# Side-chain replacements in a minibinder against an Ignicoccus hospitalis protein

The site considered here mixes nonpolar and charged side chains across helices, a strand and loops. A binder must cover the greasy surfaces without leaving nearby charges stripped of water and unpaired. The target is the tRNAHis guanylyltransferase catalytic domain-containing protein of Ignicoccus hospitalis, possibly a single domain of it, and the binder is a helical minibinder of 74 residues. All structures and binding outcomes below are predicted by computation, and none is measured.

Target sequence: MRVEGPVIVRMDGVSFGKYSKLLGKHRDERLHNALVSSAKELVEYYSCDSAYVSSDEVSVYCKLPPFGGRVEKLVSVFSSFLGSHFSVKVSPLPPGWFDGRVVLAGDWKAYVMWRLKVTVCNYASSVARKPCSQALKEVRLPPEAFGTLLERVEVLKKGYTR

Starting binder: MEKNKDKKKKKKKIRKKMEKAWKQLDELFDKAFEIYRKSPDDDDKAVDAVEKLEEEARKIRIKFVRLMLELEEI

Predicted structure:
């Protein structure tokens, strides 16, 4: 199966709870920085355009998908690339790997807006143990609750801006 | 029928607020980037200025999430 035109590849960390147990907190900054660095390398290597990194999740946006748009290659190679680079950066912590999927999207901005809401709500609700709208009233949201948006032509200086 | 028109108008208004909030985030990012581009690496004034922009951005992100939740309830 091939996709023509822009593609989003979303990669979710497999069993990343192991890192939370080892580090004593969710969304540890060291894990986030390793994910951001690995996502940046992926975007640059394959000449993609943007990435959004939050929690244990990386979404990569490519206007011109590599591999001729072959879905099996996009999923396998991006997930393998991300897993290898992330694992080197978090050493001596255990290696990590990712479950990838293609999301057919016409609008990257709308996708990022949606993932921002999802990741903020997941953080707030897990802390407050309440539905998101109530949790947002009670929980102080630290930078790691928002994630990092990478632009290929710009380098983000902080992991939680926009 | 009239109820559907009211829902569409309400959703459109919320989406416009969401777009405005996202534009504000873009503008705050551009300001922060420009401050760091012009400043030496260890400039405490630049760090303080960017931290204030980040706190403003935090409030806007929360507003954005609340708007999106409001949209989903319609």
């Amino acid at each position: 199966m091939r996709v023509e035109g822009p593609v989003i590849v979303r990669m979710d960390g497999v069993s990343f709870g192991k890192y939370s147990k080892l580090l004593g907190k969710h969304r540890d900054e060291r894990l986030h920085n390793a994910l951001v660095s690995s996502a940046k390398e992926l975007v640059e290597y394959y000449s993609c355009d943007s990435a959004y990194v939050s929690s244990d999740e990386v979404s990569v946006y490519c206007k011109l998908p590599p591999f001729g748009g072959r879905v099996e290659k996009l999923v396998s190679v991006f997930s393998s690339f991300l897993g290898s680079h992330f694992s080197v950066k978090v050493s001596p912590l255990p290696p990590g790997w990712f479950d990838g999927r293609v999301v057919l999207a016409g609008d990257w901005k709308a996708y990022v807006m949606w993932r921002l809401k999802v990741t903020v709500c997941n953080y707030a609700s897990s802390v407050a143990r309440k539905p998101c709208s109530q949790a947002l009233k009670e929980v102080r949201l630290p930078p790691e609750a928002f994630g990092t948006l990478l632009e290929r032509v710009e380098v983000l200086k902080k992991g939680y801006t926009r | 029928m009239e109820k559907n028109k009211d829902k569409k108008k309400k959703k459109k208004k919320i989406r416009k607020k969401m777009e405005k909030a996202w534009k504000q985030l873009d503008e705050l990012f551009d300001k922060a980037f420009e401050i760091y581009r012009k400043s030496p690496d260890d400039d405490d004034k630049a760090v303080d200025a960017v931290e204030k922009l980040e706190e403003e951005a935090r409030k806007i992100r929360i507003k954005f999430v609340r708007l999106m939740l409001e949209l989903e309830e319609i």

Replacements are always in the binder. Each mutant is built on and compared with the baseline, the best design up to that point.

## 1. L69->V

For L69->V, predicted binding to the target is lower. In the baseline, L69 of the binder's second helix rests against target C121, C132 and S133. Valine is shorter and less favorable in a helix, which may matter here, but the mutant yields no reliable pose to inspect. Leucine stays.

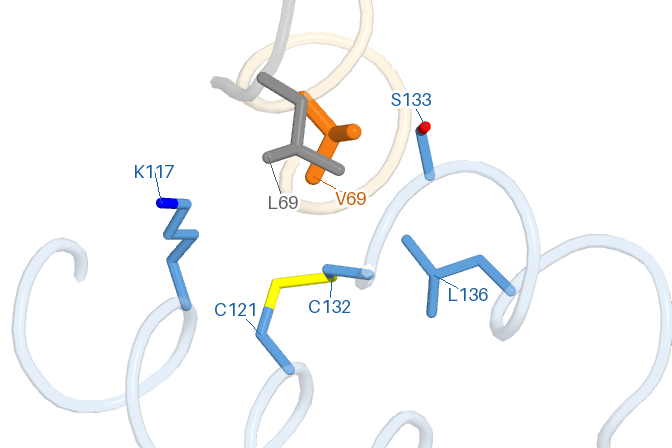
L69->V near target C121, C132 and S133, with the old side chain in gray, the new one in orange and target residues in blue. The close-ups each come from a single predicted structure, whose polar contacts are dashed; the description keeps to bonds found in a majority of the models.

## 2. W22->M + R61->Q

Under W22->M + R61->Q, computed affinity goes up. In the first helix, methionine keeps the tryptophan's contacts with target K109 and M113 but gives up V112. In the second, glutamine retains target F146 and adds L116.

The binder also shifts: its L25 meets target M113, and its D26 takes over from E19 as the salt-bridge partner of target K109. A flexible methionine and an uncharged glutamine may settle more easily on this largely nonpolar surface, though their contributions cannot be separated. Both enter the baseline.

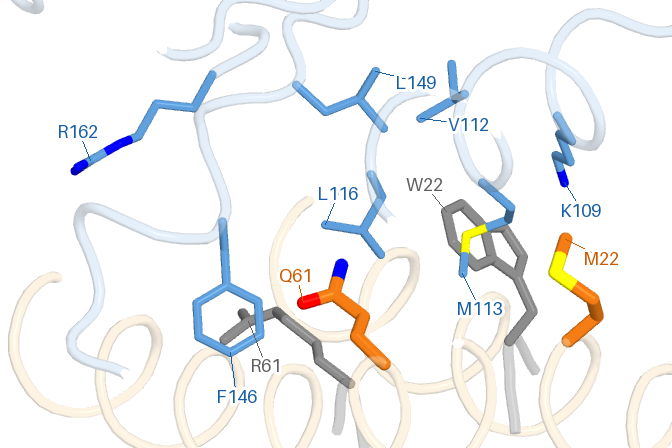
W22->M + R61->Q with target K109, V112, M113, L116 and F146.

## 3. R58->D + E72->M

For binding to the target, R58->D + E72->M is predicted to be strongly detrimental. In the baseline's second helix, R58 lies against target P143 and F146, while E72 forms a salt bridge with target K117. Aspartate lacks arginine's reach, and methionine cannot pair with a charge. Either loss could explain why no credible complex emerges, and the mutant is dropped.

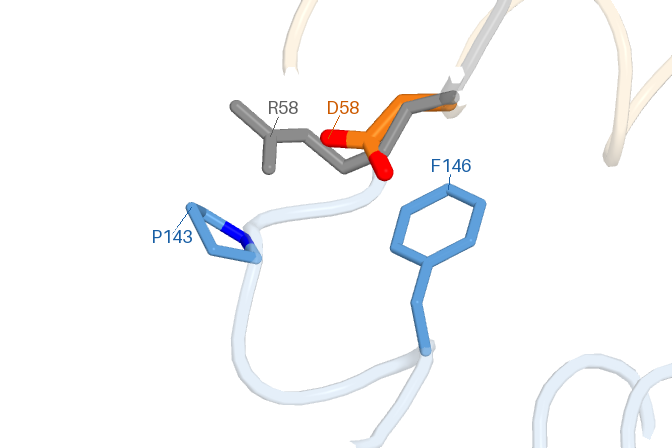
R58->D, laid onto the earlier design's pose, beside target P143 and F146.

## 4. R58->Y + E72->L

When R58->Y + E72->L is applied, modelled binding weakens sharply. Tyrosine could in principle cover target P143 and F146, but leucine again removes the acid that pairs with target K117. With the placement of the binder uncertain, neither replacement can be blamed alone. The baseline stands.

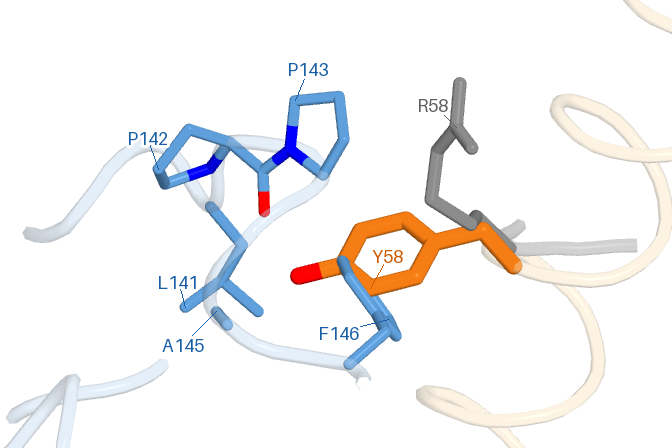
R58->Y, laid onto the earlier design's pose, near target L141, P143 and F146.

## 5. R37->T + E54->W

R37->T + E54->W seems to leave predicted affinity about intact. Binder R37 only grazes target K157, and threonine similarly grazes V155. Binder E54 has no stable partner, whereas tryptophan reaches target T161. This added contact at the margin brings no evident net benefit, and neither replacement is kept.

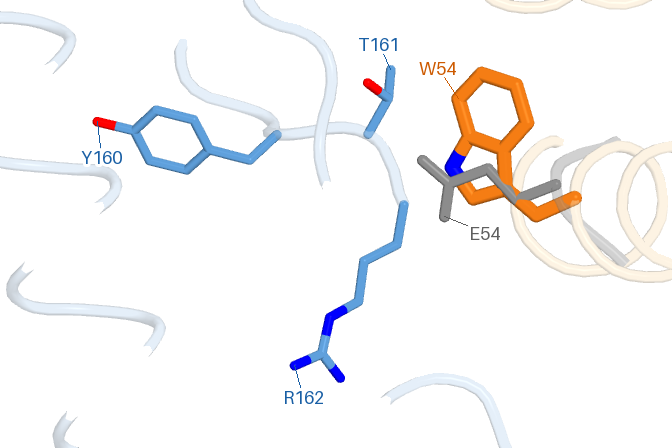
E54->W beside target Y160, T161 and R162.

## 6. R37->W + I62->M

For R37->W + I62->M, predicted binding is much lower. Tryptophan at the end of the first helix merely brushes target E154 and K157. Methionine in the second helix preserves the isoleucine's contacts with target L141 and F146 and extends to L136. The contacts do not explain so large a decline, and the baseline is retained.

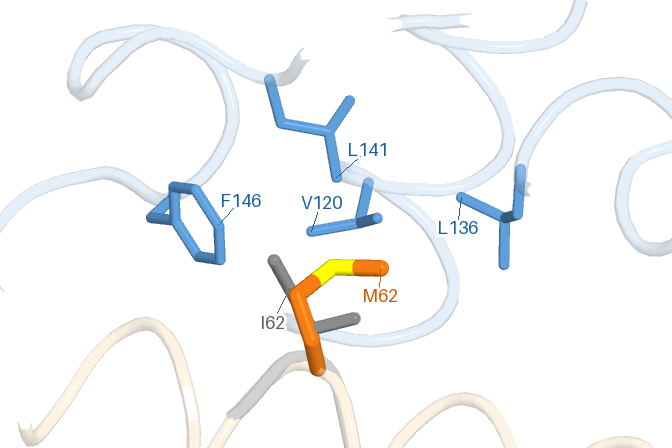
I62->M among target V120, L136, L141 and F146.

## 7. R58->K + E73->L

Under R58->K + E73->L, expected affinity goes down steeply, and no dependable pose is found. Lysine keeps the positive charge but lacks the flat guanidinium group that may suit target P143 and F146. Binder E73 only skims target S133. The mutant is discarded, and because E72 is intact here, suspicion falls on the loss of R58, although leucine may contribute.

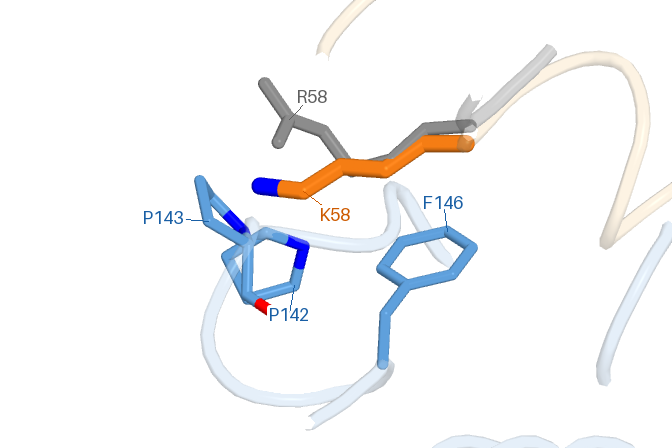
R58->K, laid onto the earlier design's pose, beside target P142, P143 and F146.

## 8. E54->A + R66->Y

For binding to the target, E54->A + R66->Y is computed to be detrimental. Binder position 54 makes no lasting contact with either side chain. Tyrosine at 66 rests on target L136, which the arginine scarcely reaches. The decline is not apparent from these contacts, though removing charged residues could affect the binder's own helix. Neither replacement is adopted.

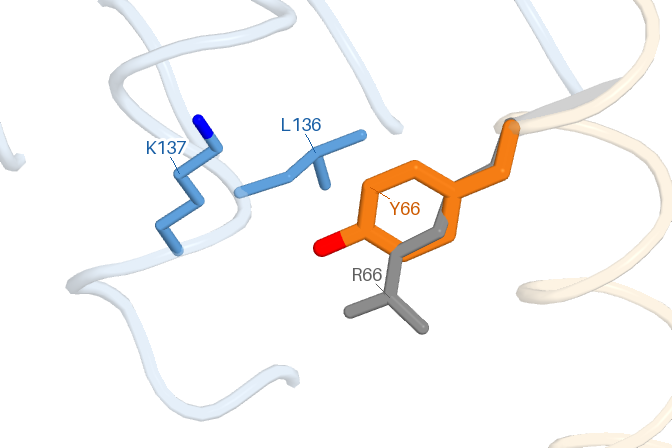
R66->Y next to target L136 and K137.

## 9. E54->I + E73->K

When E54->I + E73->K is applied, binding is predicted to weaken. Isoleucine gains a contact with target Y160, while lysine, like the glutamate before it, only skirts target S133. Exchanging acids for a nonpolar and a basic residue makes the binder more positive, which may be unwelcome at a lysine-rich site. The baseline is unchanged.

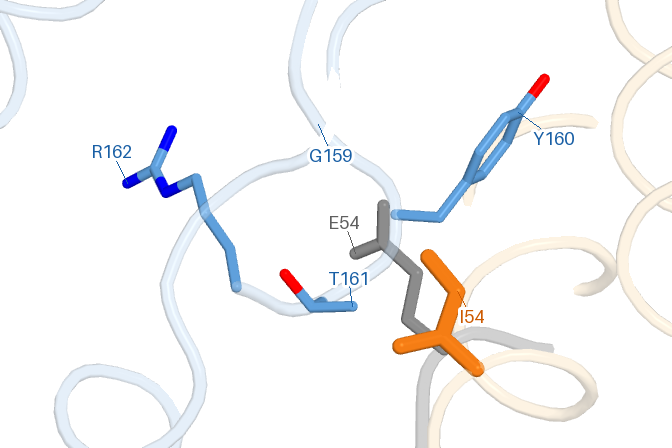
E54->I near target G159, Y160, T161 and R162.

## 10. L69->H + E73->D

L69->H + E73->D seems to diminish predicted affinity severely, leaving the binder without a well-defined position. Baseline L69 nestles against target K117, C121 and C132, where a rigid, polar imidazole may fit poorly. Aspartate shortens a side chain that hardly meets target S133. Histidine is the likelier cause, though it is not tested alone, and both replacements are rejected.

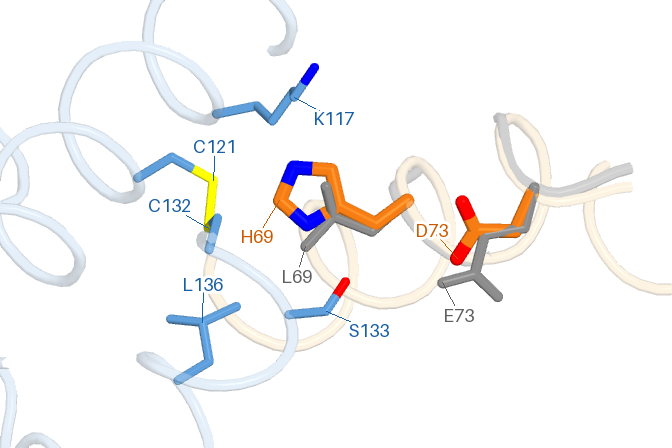
L69->H + E73->D, laid onto the earlier design's pose, with target K117, C121, C132 and S133.

## 11. D26->N + V65->R

For D26->N + V65->R, computed binding is far lower, with no trustworthy pose. Asparagine removes the charge behind the salt bridge from binder D26 to target K109. Arginine puts a long, positive side chain where the compact V65 sits against target K117, inviting crowding and repulsion. Either could be responsible, and the baseline remains.

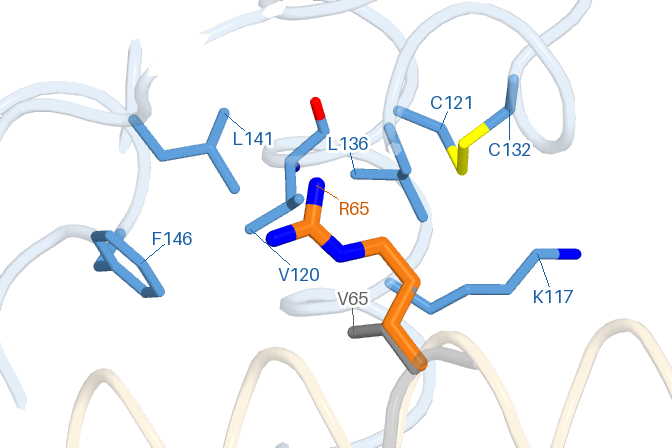
V65->R, laid onto the earlier design's pose, near target K117, V120, L136 and L141.

## 12. F29->H

Under F29->H, predicted affinity goes up. The phenylalanine in the first helix has no consistent target contact, whereas histidine forms a hydrogen bond with target E154. Binder M22 loses touch with target K109, yet the balance is favorable. The gain belongs to this single replacement, probably because a polar ring can engage an acidic neighbor. H29 joins the baseline.

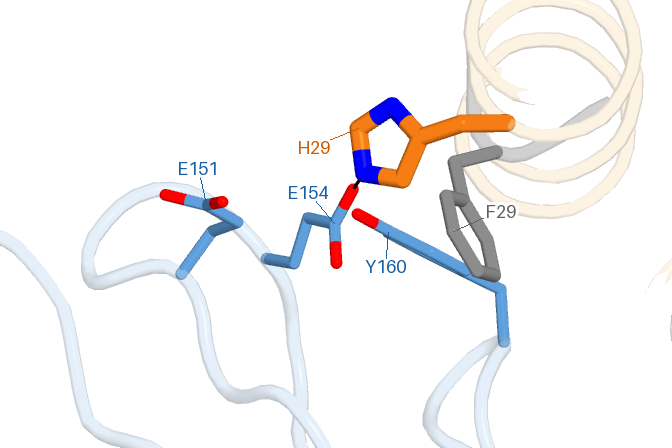
F29->H with target E151, E154 and Y160.

## 13. D41->W + R66->W

For binding to the target, D41->W + R66->W is expected to be detrimental. Binder loop residue D41 lightly touches target K157, and tryptophan there finds no regular partner. In this baseline, R66 donates a hydrogen bond to the backbone of target L136. Tryptophan trades that bond for packing on target S133, L136 and K137.

Elsewhere, binder M22 and M68 gain target K109 and W114, respectively, while binder F33 loses target E154. Both mutants with an aromatic residue at 66 fare worse, suggesting that arginine suits this spot, although each carries another replacement. The baseline is kept.

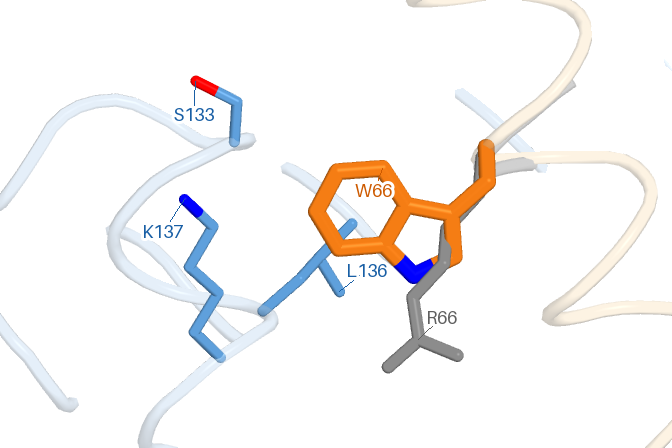
R66->W against target S133, L136 and K137.

## 14. D41->N + V47->Q

When D41->N + V47->Q is applied, predicted binding persists essentially unchanged. The faint contacts of binder D41 and V47 with target K157 and K158 disappear, the pose moves, and binder F33 leaves target E154. These peripheral contacts appear to matter little. The mutant is not carried forward.

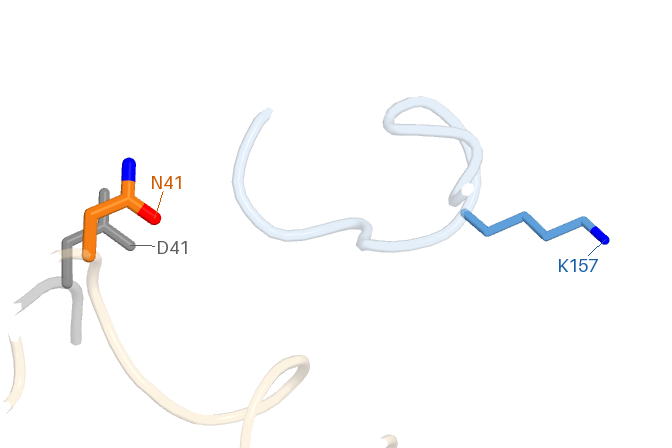
D41->N near target K157.

## 15. F33->R + Y36->K

F33->R + Y36->K seems to enhance modelled affinity. In the first helix, arginine exchanges the phenylalanine's packing on target E154 for a salt bridge with E151 in a target strand. Lysine gives up the tyrosine's packing on target K157 and K158, retaining only a glancing contact with K158. Pairing the acid plausibly outweighs the lost aromatic surface, but neither replacement is tested separately. Both pass into the baseline.

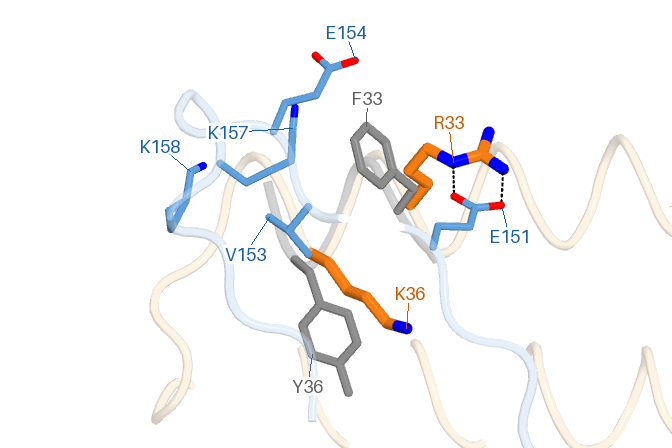
F33->R + Y36->K with target E151, E154, K157 and K158.

## 16. R37->K + L69->V

For R37->K + L69->V, predicted binding is about steady. Lysine turns a marginal contact with target K157 into a backbone hydrogen bond. Valine keeps target S133 but loses K117, C121 and C132. As the pose adjusts, binder V65 gains target L116 and V120, and binder E73 hydrogen-bonds to target S133.

These gains may offset the shorter side chain, so the cost of valine in mutant 1 appears to depend on context. The baseline is not replaced.

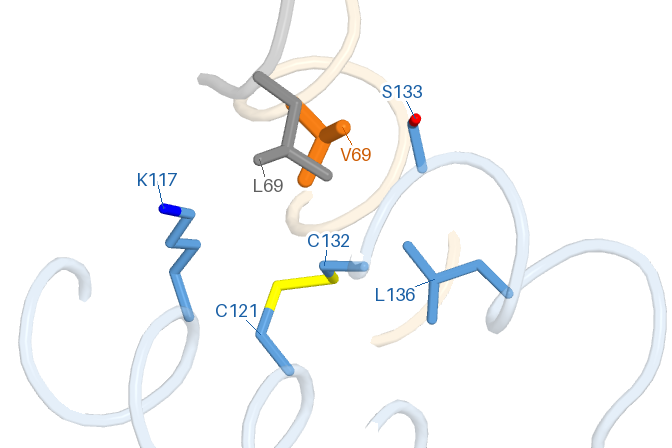
L69->V with target K117, C121, C132, S133 and L136.

## 17. D26->A + F64->R

Under D26->A + F64->R, computed affinity goes down. Alanine forfeits the salt bridge to target K109. Arginine still lies on target M113 but brings a charge to a nonpolar contact. The binder shifts, so that its M18 and M68 meet target M113 while M22 and L25 leave it. Binder V65 gains target V120, and binder R33 parts from target E151. The lost salt bridges may account for the decline, and the mutant is set aside.

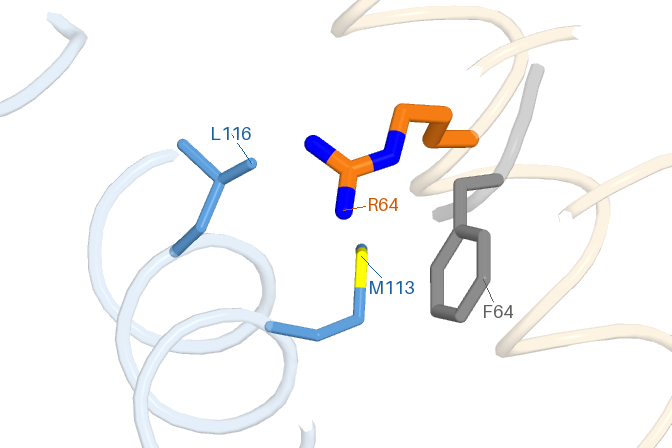
F64->R beside target M113 and L116.

## The final design and what the target favors

The best design is mutant 15, which carries W22->M + F29->H + F33->R + Y36->K + R61->Q. It is predicted to bind far better than the starting binder, with a confidently modelled interface.

Final binder: MEKNKDKKKKKKKIRKKMEKAMKQLDELHDKAREIKRKSPDDDDKAVDAVEKLEEEARKIQIKFVRLMLELEEI

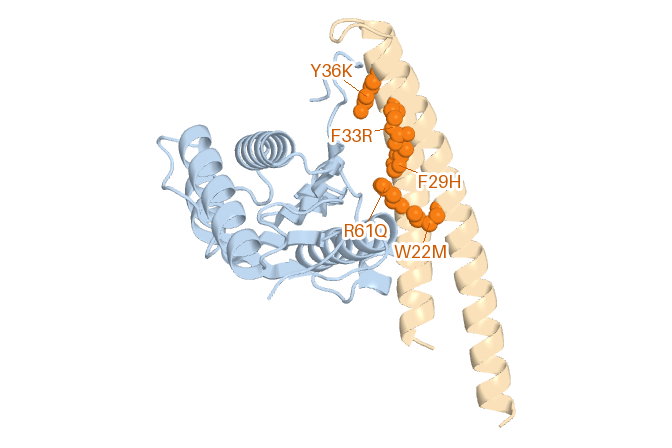
The whole final complex, with the target in pale blue, the binder in pale orange and side chains that differ from the start as orange spheres.

The predictions favor a largely nonpolar center. Binder M22, L25 and F64 cover target M113, while binder V65, M68 and L69 line the surface formed by target W114, K117, C121, C132 and S133. Around target L116, L141, P143 and F146, they favor isoleucine at binder position 62, neutral glutamine at 61 and arginine at 58.

Around this center, the predictions favor matched polar partners: acids at binder 26 and 72 for target K109 and K117, arginine at 33 for target E151, and arginine at 66 for the backbone of target L136. Histidine is preferred to phenylalanine at 29, although its bond to target E154 is not among the final contacts.

The models argue against replacing R58, removing the paired acids, or putting polar or charged groups at binder 64, 65 and 69, though this evidence comes from combined replacements. Extra hydrophobic bulk at binder 37, 41, 54 or 66 brings no predicted gain in the mutants tried, even where it touches more of the target.